Side-chain changes in a minibinder against an Echinacea 3CxxC-type domain-containing protein

The starting design is a 72-residue minibinder that lays a short strand alongside a strand of its target, a 3CxxC-type domain-containing protein from Echinacea, and sets its first helix against the neighbouring surface. All structures here are computed, and every effect on binding is a prediction drawn from them rather than a measurement.

Target sequence: MSRAAHMATKGPIPNINYPALIRDEITRWERQQALRVIRIKDHCCKRDVRGLGEGFCQKCRRKWISAYTHVTINFKSPESLIRYRQKCSKCDVLCKMQMPEDEFRRITQYAIESMKRCHLGIKTKQKKDDKAKTTPPHKCHLCEKCRFGEGPCCMPKAVVCKVPKLK

Starting design: QDEDDNYELGPYPQNEDEYLTDEEIIRVLRLAARRIRNGRRVYRKFRRFLRRLGVRRPSRRLRRLMREIRNQ

Predicted complex (target, then binder):
Amino acid sequence: MSRAAHMATKGPIPNINYPALIRDEITRWERQQALRVIRIKDHCCKRDVRGLGEGFCQKCRRKWISAYTHVTINFKSPESLIRYRQKCSKCDVLCKMQMPEDEFRRITQYAIESMKRCHLGIKTKQKKDDKAKTTPPHKCHLCEKCRFGEGPCCMPKAVVCKVPKLK
Amino acid sequence: QDEDDNYELGPYPQNEDEYLTDEEIIRVLRLAARRIRNGRRVYRKFRRFLRRLGVRRPSRRLRRLMREIRNQ
């Protein structure tokens, strides 16, 4: 693709209808399952998940990829989706984060399976692997790049950026 | 300056115990390759990202993917 096509996107933040993607994933999942979201326990329908996202600073026009882009999905109210913002490292401006459609579908599918496991009382082995890395909560004052915004899209203060230990 | 130079991989953890799985790291690389057309620039930025993460010995799959991207 040409540079002009890249420039025409006006940075990494197109208008993706994320609630529609959530509804699509619910519909697909319900066609394959004996369970319906409406019958899932309410406390299981709100899922915190993370994935790859892209930020764009309107002020300094910097772009970045974050492995720690957080959302909170409410499967009984997809319009209540919370997309957490991140500060630009250079100018400290609070920036909206976008997830590519394929990445958002992926984490939504993961979140649906997490919701199902919560409803059915099923434990997973993956929590044991993450336990040693997430206790205690990360010190938000040391991770200012992952600090979050204000208003309804504000992220909880316990946002984490994880570094893999490869031996 | 090229727009690719104004593209960062981050934000990054502030403590020693933060951890990304190999699969998460591979997804970062694949997304970077979708946004940055020059494979050598992707490679360079990704090596910096790995250094900041403290990754000294990338997996075989990750090394293979990095070579493929560098050579495109």

Binder residues 8 to 10 form backbone hydrogen bonds with target Lys63, Ile65 and Ser66. In the following loop, binder Leu20 rests against target Ala67 and Tyr68. The helix brings Arg27, Val28 and Leu31 onto target Leu52, while its Glu24, Arg34 and Arg35 form salt bridges with target Arg50, Asp102 and Glu54, respectively. Each variant is compared with the parent, the best design up to that point.

Under Gly10Asp and Asn15Ser together, interaction with the target is predicted to be favoured. In the strand, Asp10 keeps the backbone hydrogen bond to target Ile65, loses the one to Ser66 and adds a side chain against Trp64. In the loop, Ser15 gives up a hydrogen bond to target His138 and only grazes Pro137, Cys153 and Cys154. The binder resettles, with its Tyr7 also reaching target Trp64. Better coverage of that ring may help, although neither change is tested alone. This variant becomes the parent.

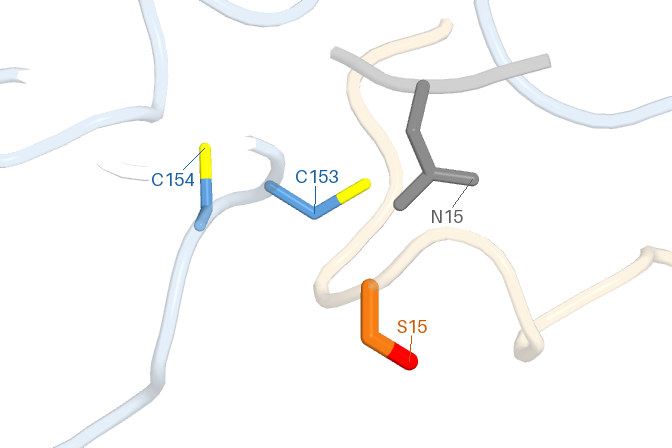
Asn15Ser near target Cys153 and Cys154, with the old binder overlaid on the new pose; the old side chain is gray, the new one orange and target residues blue. Only one of the repeated predictions is pictured each time, with dashes for its possible hydrogen bonds; the discussion ignores those that don't recur across predictions.

With Tyr7Ile in place, the binder is predicted to outbind the parent. This residue, just before the strand, loses its hydrogen bond to target Glu54 but still lies against Lys63, Trp64 and Ile65. Binder Asn6 also loses its backbone bond to target Lys63. A compact, branched hydrocarbon may fit this patch well enough to outweigh both losses. Ile7 is carried forward.

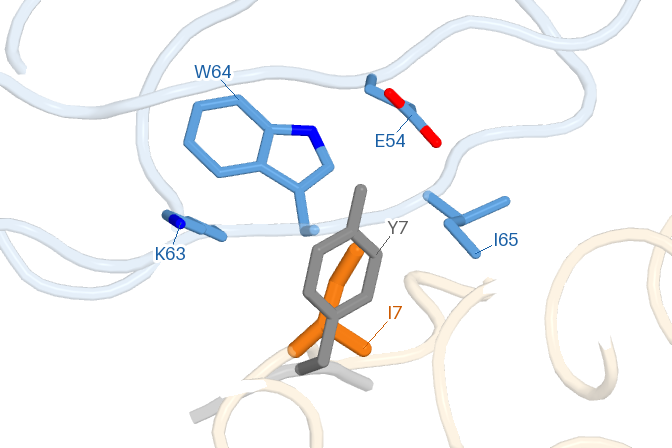
Tyr7Ile with target Glu54, Lys63, Trp64 and Ile65.

The predicted effect of Tyr12Leu is to reduce binding sharply. This loop residue leaves target Ser89 for Gln86, Lys139 and Leu142, and binder Glu18 loses the hydrogen bond it makes to target His70 in the parent. The new contacts may draw the loop out of a better arrangement.

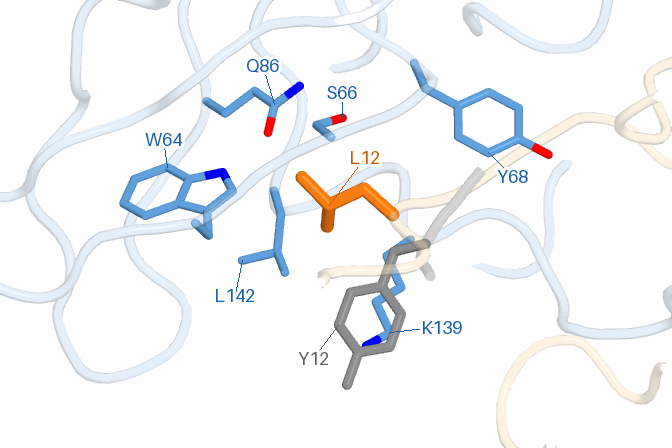
Tyr12Leu, old binder overlaid on the new pose, with target Trp64, Ser66, Tyr68, Gln86, Lys139 and Leu142.

Given Leu20Phe, the variant is expected to fall far short of the parent. Leu20 sits against target Ala67 and Tyr68, its backbone hydrogen-bonded to Thr134, whereas the phenylalanine variant cannot be placed reliably. Both side chains are hydrophobic, so the size or flat shape of the ring is the likelier difficulty.

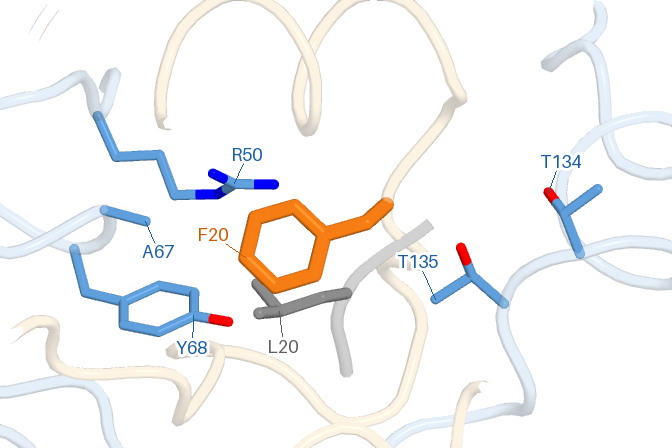
Leu20Phe beside target Arg50, Ala67, Tyr68, Thr134 and Thr135.

Under Ile7Trp and Leu20Tyr, modelled binding is strongly disfavoured. Trp7 retains the isoleucine's contacts and adds target Glu54, but Tyr20 keeps only Ala67, losing Tyr68 and the bond to Thr134. Binder Asp10 moves from target Trp64 to Ser66, and the Glu18 bond to target His70 disappears. The result agrees with a poor fit for rings at position 20, though Trp7 may also contribute.

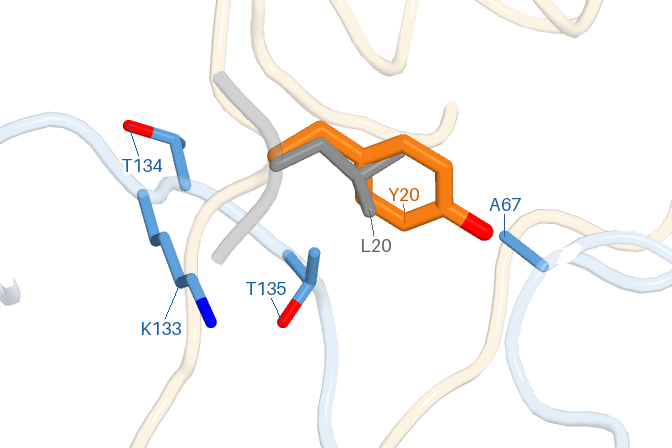
Leu20Tyr, old binder overlaid on the new pose, with target Ala67, Lys133, Thr134 and Thr135.

With Tyr12Phe, the binder appears in the model to underperform the parent. Without its hydroxyl, the ring leaves target Ser89 and only brushes Tyr68 as the binder moves. As with leucine, a wholly nonpolar side chain seems ill suited to this loop position.

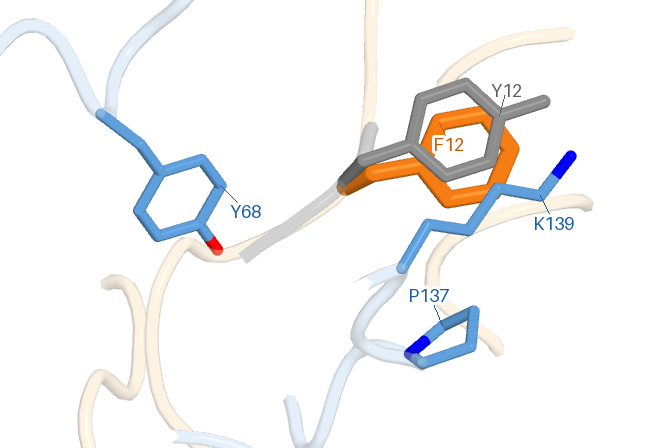
Tyr12Phe, old binder overlaid on the new pose, with target Tyr68, Pro137 and Lys139.

Pro13Ile and Val28Trp together are computed to reduce binding greatly. In the parent, Pro13 lies against target Tyr68, and Val28 lightly touches Leu52 and Ala67 from the helix. The variant yields no dependable placement. Removing proline could loosen the loop, and tryptophan could crowd the helix face, but these effects cannot be separated.

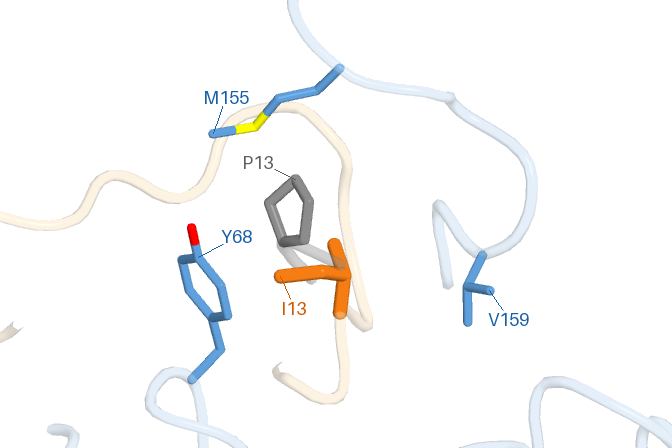
Pro13Ile, with the variant laid onto the earlier pose, near target Tyr68, Met155 and Val159.

Given Glu24Pro and Arg27Glu, the variant is expected to bind far more weakly than the parent, and its position on the target is uncertain. Proline removes the carboxylate that pairs with target Arg50 and can disturb a helix. Arg27 lies against target Leu52 and the like-charged Arg106, so reversing its charge looks attractive, but any benefit is invisible in this combination.

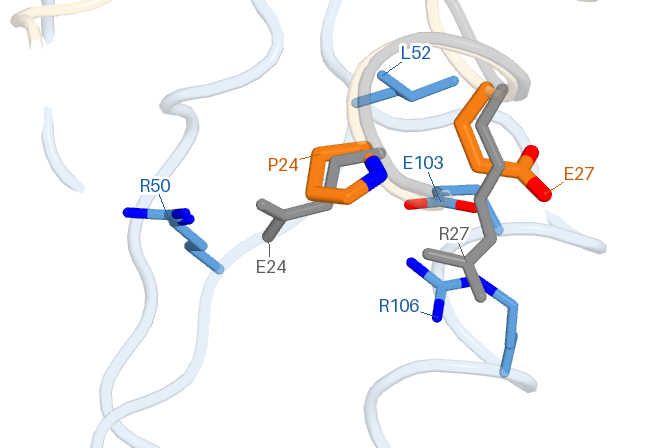
Arg27Glu and Glu24Pro, laid onto the earlier pose, with target Arg50, Leu52, Glu103 and Arg106.

Under Ile7Tyr and Ile25Arg, the predicted interaction is disfavoured. Tyr7 recovers its hydrogen bond to target Glu54, while helix residue 25 goes from grazing Thr134 to having no consistent partner. Binder Glu18 loses target Tyr68 and His70, and binder Tyr19 loses its backbone bond to target Arg50. This fits the earlier preference for Ile7, although Arg25 may share the cost.

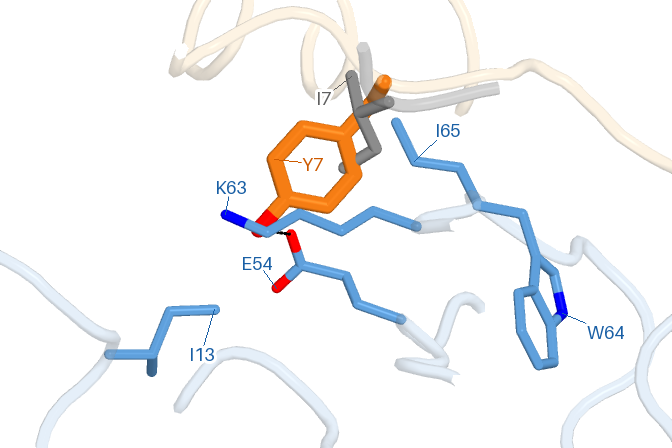
Ile7Tyr, old binder overlaid on the new pose, with target Ile13, Glu54, Lys63, Trp64 and Ile65.

With Glu16Ser in place, the binder is predicted to underperform the parent. The loop residue trades a marginal contact with target Lys162 for one with Pro136, and the binder shifts. Such faint contacts do not explain the decline.

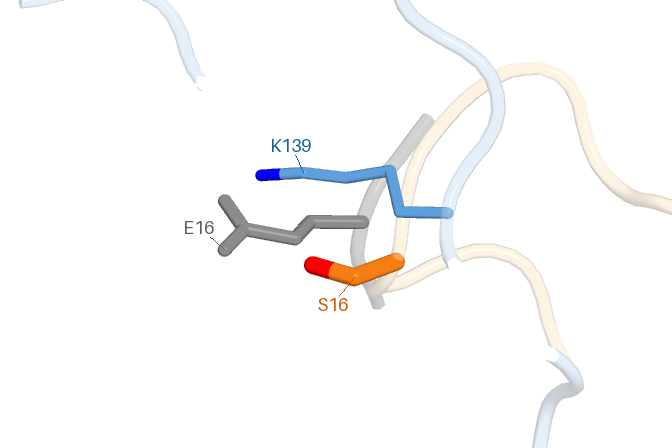
Glu16Ser, old binder overlaid on the new pose, with target Lys139.

What Leu9Thr and Leu20Arg do, by computation, is weaken binding severely, leaving no trustworthy model of the complex. Strand residue Leu9 normally covers target Ile65, and Leu20 meets Ala67 and Tyr68. A smaller polar group and a long charged one probably suit these hydrophobic contacts poorly, though their separate costs are unknown.

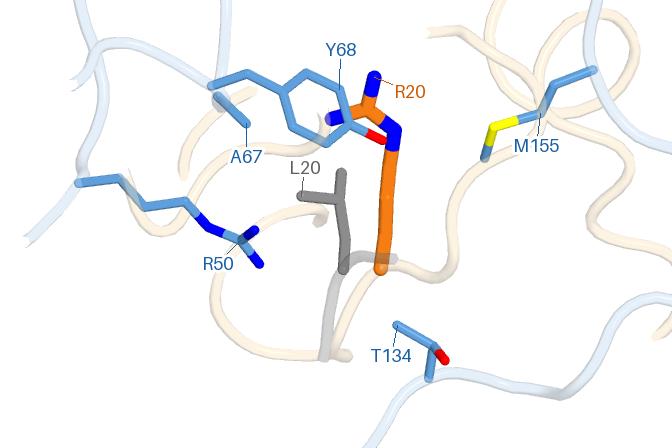
Leu20Arg, laid onto the earlier pose, with target Arg50, Ala67, Tyr68, Thr134 and Met155.

Given Tyr12Ile and Pro13Val, the variant is expected to fall far below the parent. Val13 preserves contact with target Tyr68, but Ile12 moves from Ser89 to Leu142. The hydrogen bonds from binder Glu18 and Tyr19 to target His70 and Arg50 are lost. The resemblance to Tyr12Leu suggests a similarly displaced loop, perhaps aggravated by losing proline.

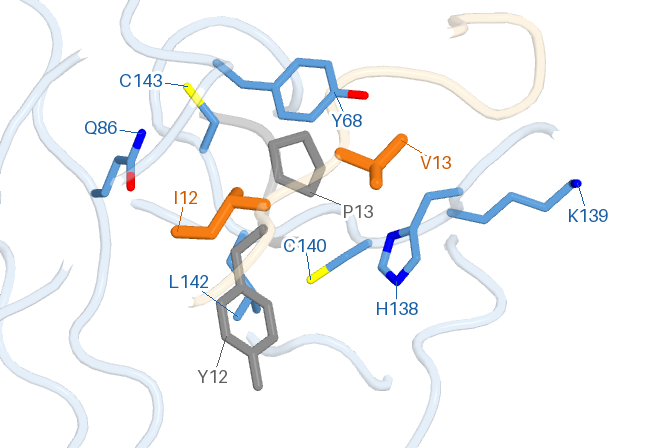
Tyr12Ile and Pro13Val with target Tyr68, Gln86, His138, Lys139, Cys140, Leu142 and Cys143.

Under Pro11Leu, interaction is predicted to be heavily disfavoured. Proline only skims target Tyr68, whereas leucine makes fuller contact as the binder repositions. Added contact therefore does not account for the outcome; proline's restricted backbone may matter more here, where the strand turns into the loop.

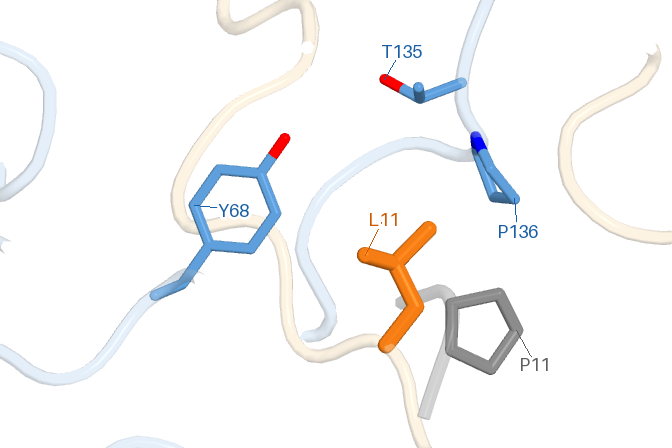
Pro11Leu, old binder overlaid on the new pose, with target Tyr68, Thr135 and Pro136.

With Glu18Ala, the modelled binder underperforms the parent. Alanine still touches target Tyr68 and gains a backbone hydrogen bond to Thr135, but it cannot make the glutamate's salt bridge to Arg50 or hydrogen bond to His70. The carboxylate appears to anchor this loop.

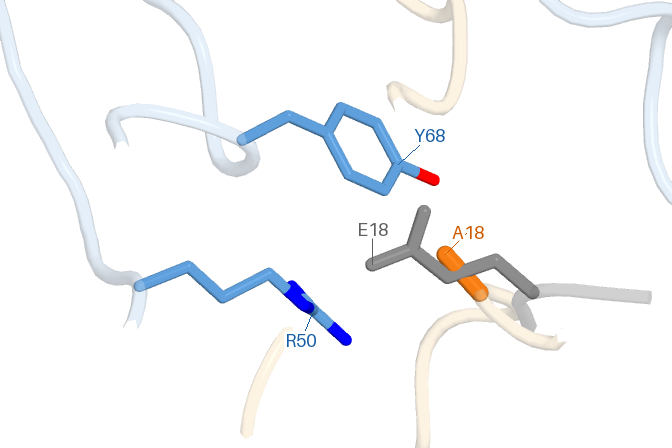
Glu18Ala, old binder overlaid on the new pose, with target Arg50 and Tyr68.

The expected effect of Glu23Asp and Arg27His is a large reduction in binding. Helix position 23 has no stable target partner with either acid. His27 keeps contact with target Leu52 and Arg106, relieves the like-charge pairing and hydrogen-bonds to Glu103 and Arg106. These apparent gains leave the result largely unexplained, although binder Leu31 does lose target Pro100, and aspartate generally favours helices less than glutamate.

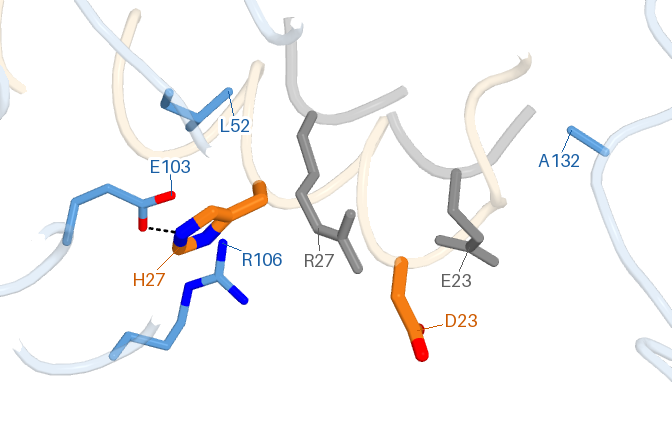
Arg27His and Glu23Asp with target Leu52, Glu103, Arg106 and Ala132.

Given Glu18Trp and Val55Asn, the variant is expected to fall well short of the parent. Trp18 spreads over target Tyr68, Thr135 and Pro137 but forfeits the polar links to Arg50 and His70. Loop residue 55 loses a faint contact with target Thr135. Binder Gln14 also leaves target His70, and Tyr19 loses its bond to target Arg50. Extra nonpolar surface seems a poor substitute for this polar network, though Asn55 is not tested separately.

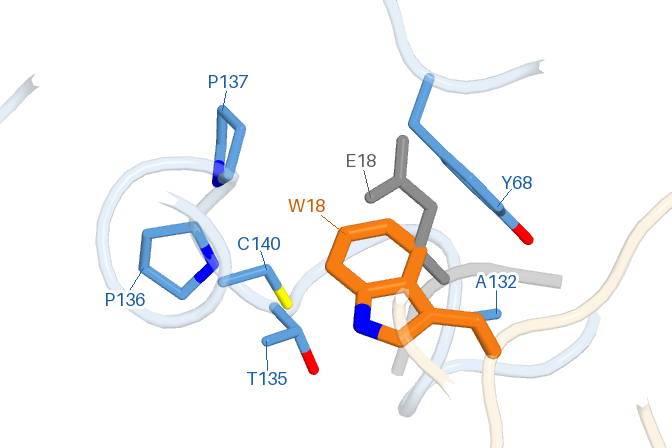
Glu18Trp, old binder overlaid on the new pose, with target Tyr68, Ala132, Thr135, Pro136, Pro137 and Cys140.

Under Tyr12Thr and Glu16Pro, the computed interaction is favoured. Thr12 gives up target Ser89 and only grazes Tyr68, while Pro16 has no persistent target contact, so direct contacts do not explain the gain. Threonine restores a hydroxyl that the nonpolar replacements lacked, and proline may stiffen the loop, but neither can be credited alone. Both changes enter the new parent.

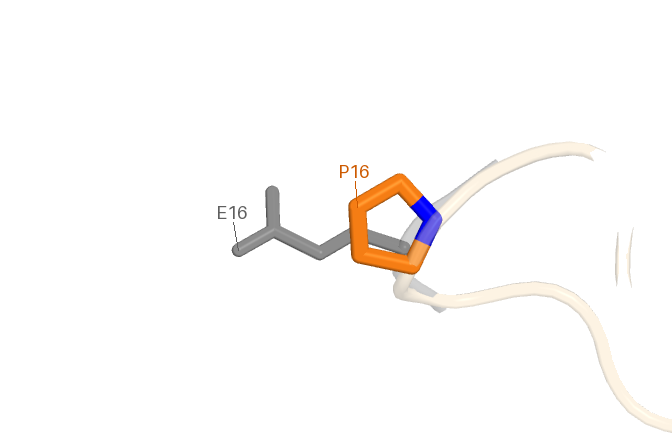
Glu16Pro, old binder overlaid on the new pose, with no target residue close enough to be drawn.

With Glu18Val and Leu53Ile in place, the binder is predicted to underperform this parent. Val18 keeps target Tyr68 but loses Arg50 and His70. In the second helix, residue 53 exchanges a light touch on target Tyr68 for contact with Pro136. Binder Tyr19 gains target Lys133, while Asp4 loses its salt bridge to target Lys63 and Ile7 leaves target Trp64. The missing carboxylate is again a plausible cause.

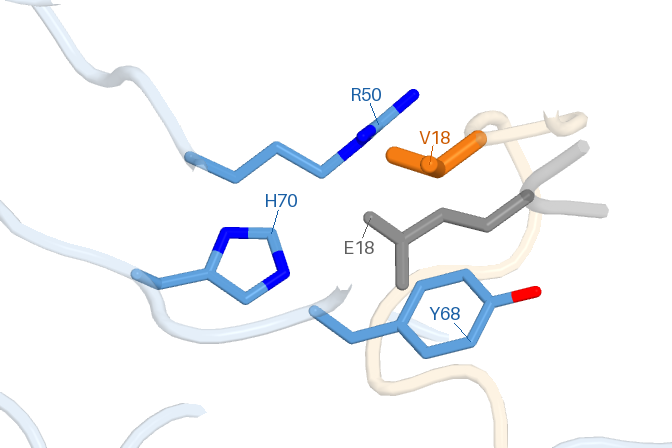
Glu18Val, old binder overlaid on the new pose, with target Arg50, Tyr68 and His70.

Glu8Arg and Arg34Pro together are predicted to reduce binding steeply. Arg8 maintains the strand's backbone bonds but replaces a salt bridge to target Arg62 with a like-charge pairing. Pro34 loses the salt bridge to target Asp102 and may distort the helix. The binder Asp4 bridge to target Lys63 also goes. Lost charge complementarity probably contributes, although the two changes are not separated.

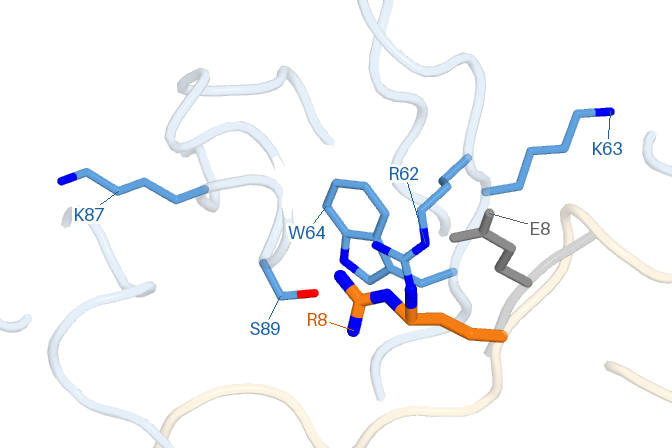
Glu8Arg with target Arg62, Lys63, Trp64, Lys87 and Ser89.

The best design overall carries Tyr7Ile, Gly10Asp, Tyr12Thr, Asn15Ser and Glu16Pro. It is predicted to bind far better than the starting design, and its interface is modelled with confidence.

Final design: QDEDDNIELDPTPQSPDEYLTDEEIIRVLRLAARRIRNGRRVYRKFRRFLRRLGVRRPSRRLRRLMREIRNQ

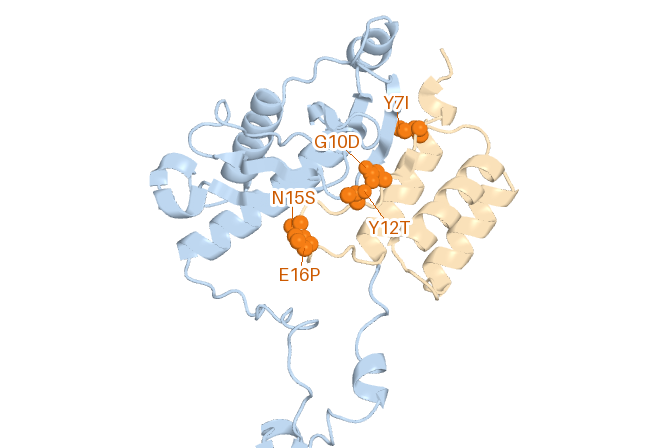
The whole final complex, target pale blue and binder pale orange, with side chains that differ from the start as orange spheres.

The predictions favour a binder whose strand pairs with target Lys63 and Ile65, with compact hydrophobic Ile7 and Leu9 against Ile65 and with Asp10 against Trp64. They favour leucine at binder position 20, beside target Ala67 and Tyr68, and retain Val28 and Leu31 over target Leu52. Around these contacts, the preferred design matches target charges: binder Asp4 with Lys63, Glu8 with Arg62, Glu18 and Glu24 with Arg50, Arg34 with Asp102, and Arg35 with Glu54. Among these, only Glu18, which also bonds to target His70, is supported by an isolated change.

In the binder loop, the predictions favour keeping Pro11 and Pro13 and combining Thr12 with Pro16. They argue against wholly nonpolar side chains at position 12, rings at position 20 and removal of the acid at position 18. Paired changes give weaker grounds for avoiding aromatics at position 7, a positive charge at position 8, replacement of Arg27 and proline within the first helix. On this target, the models repeatedly prefer keeping the loop's shape and polar links to adding hydrophobic contact.